User: The target is Putative copper-exporting P-type ATPase A from Methanosarcinaceae, and the binder is an antibody Fv with a heavy chain (HC) and a light chain (LC).
Target sequence: MTQEIININGMMCGHCQATVEKAIKAVKGVKNVKVDLEKKQAAVEYDDAATDMSKIKKAVTDAGYEVVV
Starting binder, the first baseline: VH: EVQLVESGGGLVQPGGSLRLSCAASGFTRPIPIMHWVRQAPGKGLEWVASIHLIVGLIYYADSVKGRFTISADTSKNTAYLQMNSLRAEDTAVYYCARWGGDPSNDELDIYWGQGTLVTVSS VL: DIQMTQSPSSLSASVGDRVTITCRASQSVRTRLAWYQQKPGKAPKLLIYSASTLQSGVPSRFSGSRSGTDFTLTISSLQPEDFATYYCQQYWDLPLTFGQGTKVEIK
Each chain is numbered sequentially; binder residues carry HC or LC, and all others belong to the target. Both the structures and the binding outcomes here are computed, and no experiment has tested them. What would you expect if HC P32V + HC S50D were applied to the baseline? HC Pro32 rests against Tyr65, while HC Ser50 only grazes His15.

Model: Expect roughly unchanged binding, by prediction, so the baseline stays as it was. HC Val32 has no lasting contact with the target, while HC Asp50 hydrogen-bonds to His15 and sits against it. Elsewhere, HC His52 loses its hydrogen bond to the backbone of Ala63, and HC Ile31 loses Met12. The likely reading is that gains and losses roughly cancel.

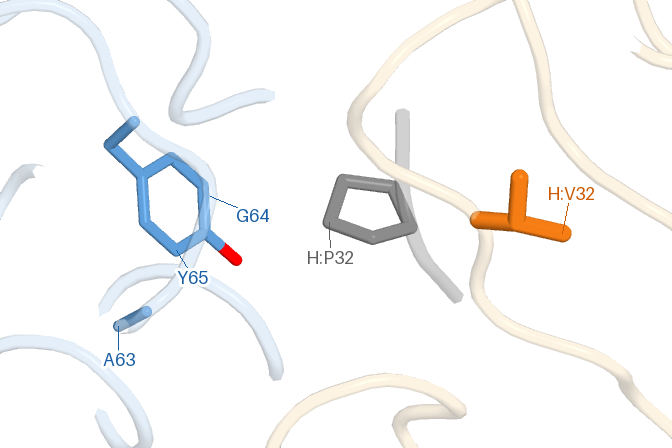
HC P32V near the target's Ala63, Gly64 and Tyr65, with the old side chain in gray, the new one in orange and the target's residues in blue. In every panel, a dashed line is a polar contact in that particular model; only those that persist from model to model count as bonds in the text.

User: Were the binder to carry HC V55I + HC E107G, how would it fare against the baseline? HC Val55 lies against Thr19 and Ala63; HC Glu107 makes no lasting contact.

Model: Likely much worse, according to the prediction, and the baseline stays. The model doesn't settle on a reliable docked arrangement, so there are no new contacts to read. One mutation adds a little bulk and the other removes a charge, but nothing in the contacts explains so large a drop or says which mutation is responsible.

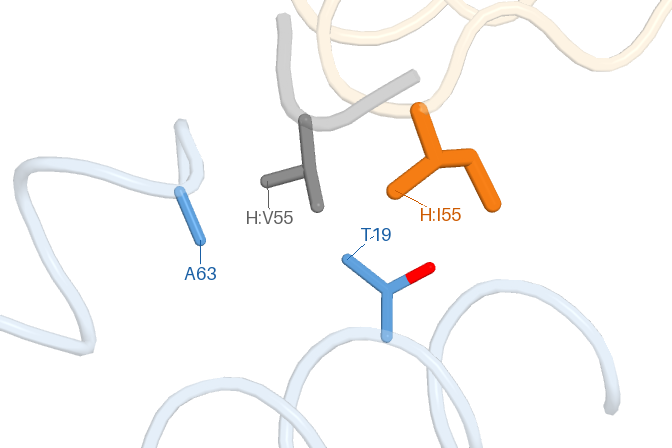
HC V55I beside the target's Thr19 and Ala63.

User: Is binding worse or better with HC S104Y? In the baseline, HC Ser104 makes only slight contact with Asn9.

Model: Neither; predicted binding is about the same, and the baseline doesn't change. That is instructive, because the contacts grow: HC Tyr104 hydrogen-bonds to the backbone of Asn9 and Gly10 and to Glu66, and lies against all three. The contacts don't explain why this brings no predicted gain. A longer contact list is evidently no guarantee.

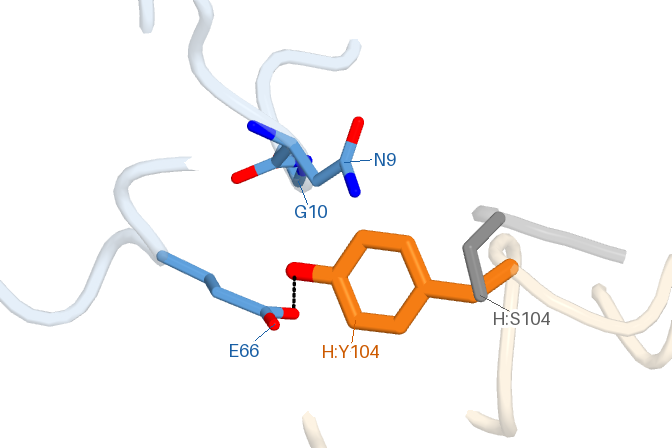
HC S104Y with the target's Asn9, Gly10 and Glu66.

User: Is HC I58L + HC P103G favourable or unfavourable? HC Ile58 touches His15 only lightly, and HC Pro103 sits against Gly10.

Model: Strongly unfavourable, by prediction, so the baseline holds. Again no dependable pose emerges. Glycine has no side chain to replace the proline's contact with Gly10, which may contribute, but the two mutations came together and can't be judged separately.

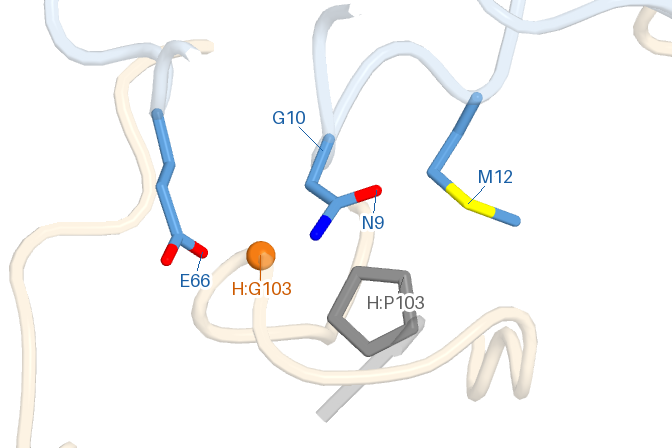
HC P103G, with the variant laid onto the earlier design's pose, near the target's Asn9, Gly10, Met12 and Glu66.

User: Help me understand the effect of HC L108W + LC R32N on recognition of the target. HC Leu108 lies against Met12. LC Arg32 forms a salt bridge with Glu38, hydrogen-bonds to the backbone of Met12 and Leu37, and rests on Leu37.

Model: Predicted recognition suffers badly, and the baseline stays. The modelled complex has no trustworthy arrangement, so the new contacts are unknown. Asparagine is shorter than arginine and uncharged, so it can't keep the salt bridge with Glu38. That may matter, but the bulkier tryptophan could equally be to blame.

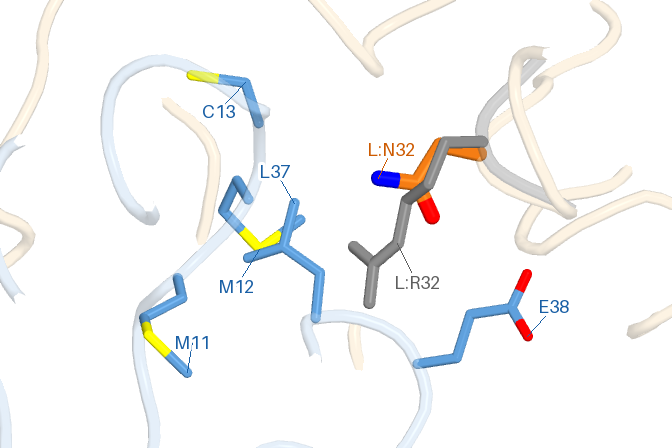
LC R32N around the target's Met11, Met12, Cys13, Leu37 and Glu38.

User: HC S104N + LC L94M: keep or toss, binding-wise? HC Ser104 still only grazes Asn9, and LC Leu94 lies against Gly14 and His15.

Model: Keep; binding is predicted to improve, and both mutations enter the baseline. HC Asn104 hydrogen-bonds to Asn9. LC Met94 stays against His15 but loses Gly14, and HC Tyr59 loses its contact with Ala18. The new polar pairing may help, though the two mutations can't be given separate credit.

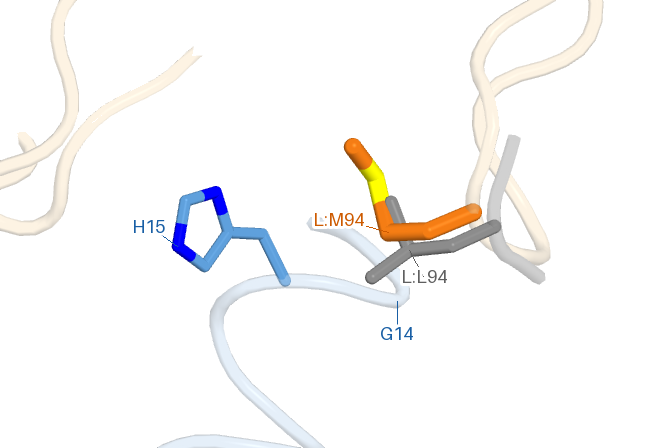
LC L94M near the target's Gly14 and His15.

User: What would you expect if HC L57D were applied to this new baseline? HC Leu57 makes a hydrogen bond from its backbone to His15, and lies against His15, Ala18 and Thr19.

Model: Expect much weaker binding, by prediction; the baseline stays. HC Asp57 hydrogen-bonds to His15 and touches it, but Ala18 and Thr19 are lost. HC Asn104 also loses Asn9, and LC Arg30 loses Glu38. Probably a small, charged side chain can't replace leucine's greasy contact with the helix.

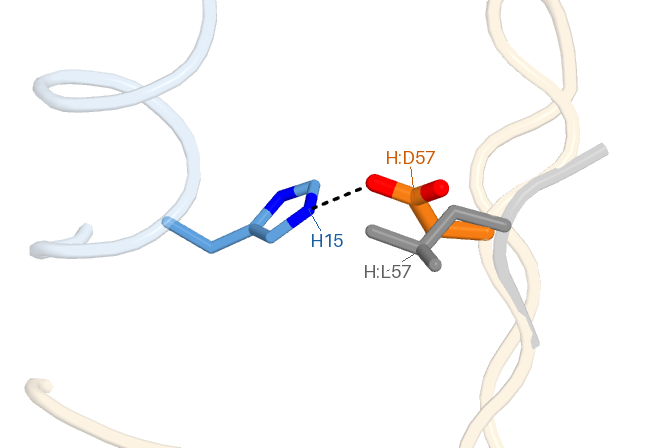
HC L57D at the target's His15, with the old binder laid onto the new pose.

User: Were the binder to carry HC L57D + LC M94L, how would it fare? This repeats the aspartate while returning LC94 to its starting leucine; LC Met94 currently sits against His15.

Model: Likely much worse than the baseline, the prediction says, so neither mutation is kept. HC Asp57 now makes only faint contact with Thr19 and Lys22, while LC Leu94 still rests on His15. Being near the positive Lys22 apparently doesn't make up for the lost leucine. As HC L57D alone also fared far worse, this pair says little about LC94.

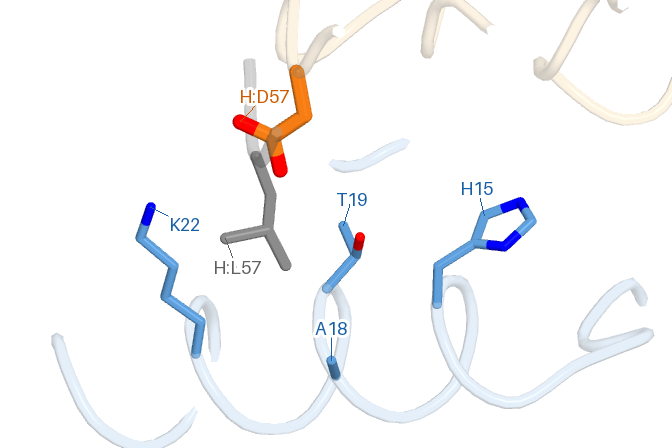
HC L57D with the target's His15, Ala18, Thr19 and Lys22.

User: Is binding worse or better with LC R32L? It gives up the arginine's salt bridge with Glu38 and its hydrogen bonds to the backbone of Met12 and Leu37.

Model: Better, by prediction, and LC R32L joins the baseline. LC Leu32 lies against Leu37 and Glu38, and LC Arg30 now forms a salt bridge with Glu38. HC Ser50 gains a hydrogen bond to His15, and HC Tyr59 regains Ala18. A plausible reason is that leucine suits the nonpolar Leu37 while the neighbouring arginine answers Glu38's charge.

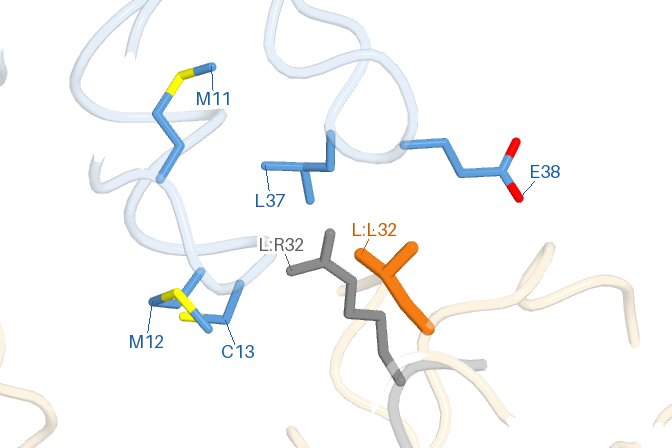
LC R32L among the target's Met11, Met12, Cys13, Leu37 and Glu38.

User: Is HC I54N favourable or unfavourable? HC Ile54 sits against Ala63.

Model: Strongly unfavourable, as predicted, and the baseline stays. The model finds no arrangement it can stand behind, so the asparagine's contacts can't be read. The likely problem is polarity: isoleucine offers Ala63 a nonpolar surface, and asparagine does not.

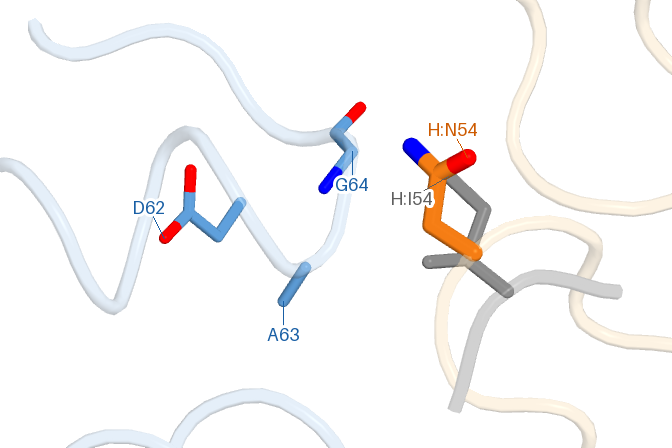
HC I54N by the target's Asp62, Ala63 and Gly64.

User: How does HC Y59S affect recognition of the target? HC Tyr59 covers His15 and Ala18.

Model: Recognition suffers greatly in the prediction, so the baseline is unchanged. HC Ser59 does hydrogen-bond to His15, but the contact with Ala18 goes, and HC Ser50 exchanges its hydrogen bond to His15 for simple contact. Serine is probably too small to replace the broad aromatic ring.

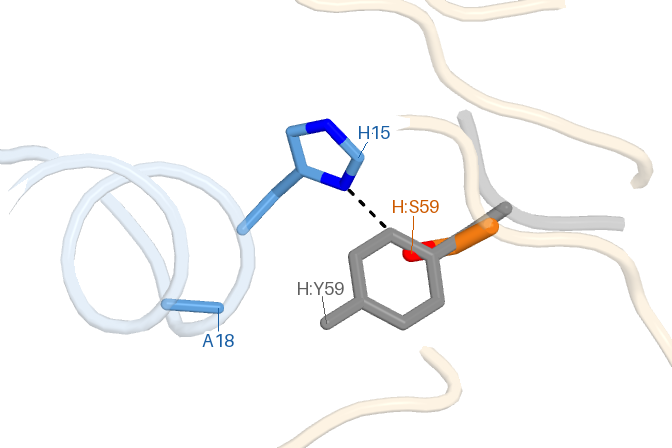
HC Y59S facing the target's His15 and Ala18.

User: HC I33T: keep or toss? HC Ile33 lies against His15 and Cys16.

Model: Toss; binding is predicted to worsen greatly, and the baseline stays. HC Thr33 still meets His15 but no longer Cys16, and HC Ser50 loses its hydrogen bond to His15. Threonine is more polar than isoleucine and offers less nonpolar surface, which is the likely cost.

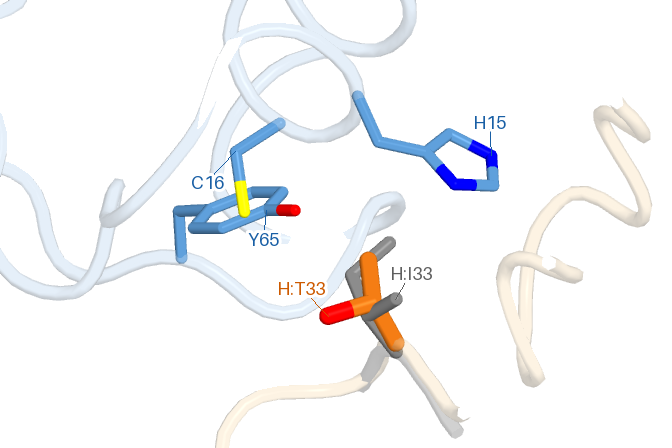
HC I33T near the target's His15, Cys16 and Tyr65.

User: What would you expect from HC S50T + LC M94V? HC Ser50 hydrogen-bonds to His15, and LC Met94 rests on Gly14 and His15.

Model: Expect much weaker binding, by prediction; neither mutation is carried forward. No reliable pose results. Threonine adds bulk at one site and valine shortens the side chain at the other, and either change could disturb the surroundings of His15. The pair doesn't show which one does.

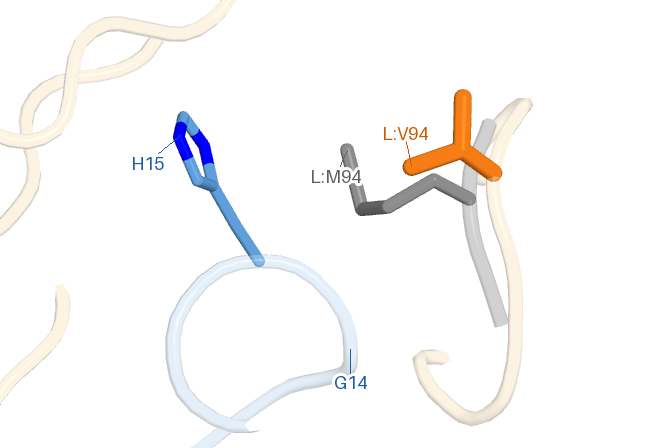
LC M94V, with the variant laid onto the earlier design's pose, at the target's Gly14 and His15.

User: Were the binder to carry HC H35Y + LC Y91E, how would it fare? HC His35 only brushes Cys13. LC Tyr91 lies against Met12 and Cys13 and shares a backbone-to-backbone hydrogen bond with Gly14.

Model: Likely better than the baseline, by prediction, and both mutations are carried forward. HC Tyr35 now sits firmly against Cys13. LC Glu91 keeps Cys13 and the backbone bond to Gly14, but loses Met12. The larger aromatic ring at HC35 may help; the contacts don't show what the glutamate adds, and the pair leaves the credit shared.

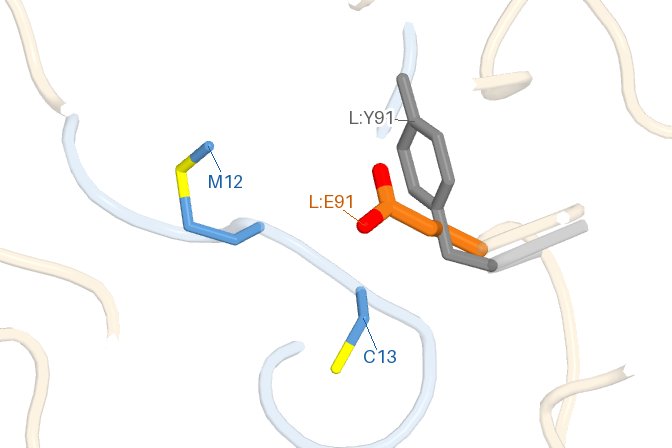
LC Y91E beside the target's Met12 and Cys13.

User: Is binding worse or better with HC L57F + LC L32G? HC Leu57 has its backbone hydrogen bond to His15 and its contacts with His15, Ala18 and Thr19; LC Leu32 lies against Leu37 and Glu38.

Model: Worse, by prediction, though not drastically, so the baseline stays. HC Phe57 keeps the backbone bond and touches Ala18, Thr19 and Lys22. LC Gly32 has no lasting contact, though LC Trp92 picks up Glu38. Losing leucine's side chain at LC32 is a likely cost, but the phenylalanine may share the blame.

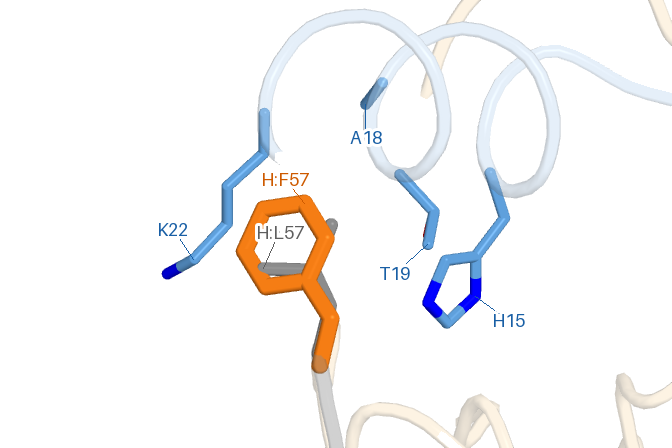
HC L57F with the target's His15, Ala18, Thr19 and Lys22.

User: Which design stands as the overall best, and how does it compare with the start?

Model: It is the baseline carrying HC H35Y, HC S104N, LC R32L, LC Y91E and LC L94M, predicted to bind far better than the start.
Final binder: VH: EVQLVESGGGLVQPGGSLRLSCAASGFTRPIPIMYWVRQAPGKGLEWVASIHLIVGLIYYADSVKGRFTISADTSKNTAYLQMNSLRAEDTAVYYCARWGGDPNNDELDIYWGQGTLVTVSS VL: DIQMTQSPSSLSASVGDRVTITCRASQSVRTLLAWYQQKPGKAPKLLIYSASTLQSGVPSRFSGSRSGTDFTLTISSLQPEDFATYYCQQEWDMPLTFGQGTKVEIK

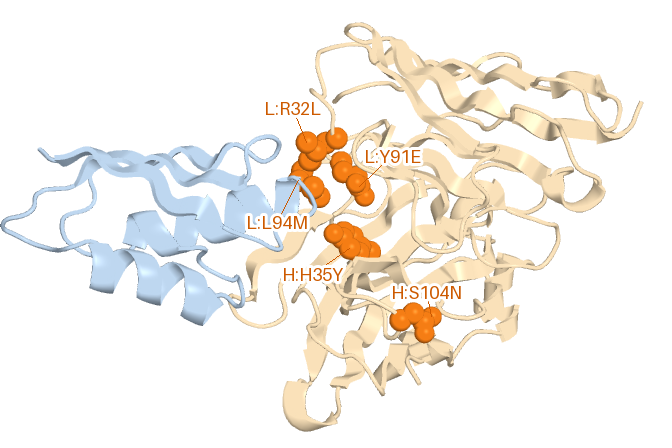
The whole final complex, with the target in pale blue, the binder in pale orange and the side chains that differ from the start as orange spheres.

User: So what does this target want from a binder?

Model: The predictions favor a mostly nonpolar heavy-chain surface over the helix and loop around His15, Ala18, Thr19 and Ala63. HC33 and HC54 want isoleucine, HC57 leucine and HC59 a broad aromatic; the polar or small replacements tried there singly were all predicted far worse, even when a new hydrogen bond to His15 appeared. Phenylalanine at HC57 remains unsettled, since it was tried only alongside LC L32G.

HC Ser50 is best left small: aspartate was neutral and threonine far worse, each in a pair. HC Val55, HC Ile58, HC Pro103 and HC Leu108 also deserve caution, though their losses came in pairs too.

On the light chain, the predictions favor leucine at LC32 against Leu37, with LC Arg30 and LC Thr31 serving the acidic Glu38. Asparagine and glycine at LC32 appeared only in pairs that fared worse. Methionine at LC94 is favored over valine, with the same doubt. HC Tyr35 and LC Glu91 work as a pair near Cys13, their separate merits unknown.

At HC104, asparagine came with a gain shared with LC L94M, yet its bond to Asn9 is absent from the final model's contacts, and tyrosine's many contacts brought no predicted benefit. What to avoid, then, is trading nonpolar cover for polarity, or counting contacts as if each were worth the same.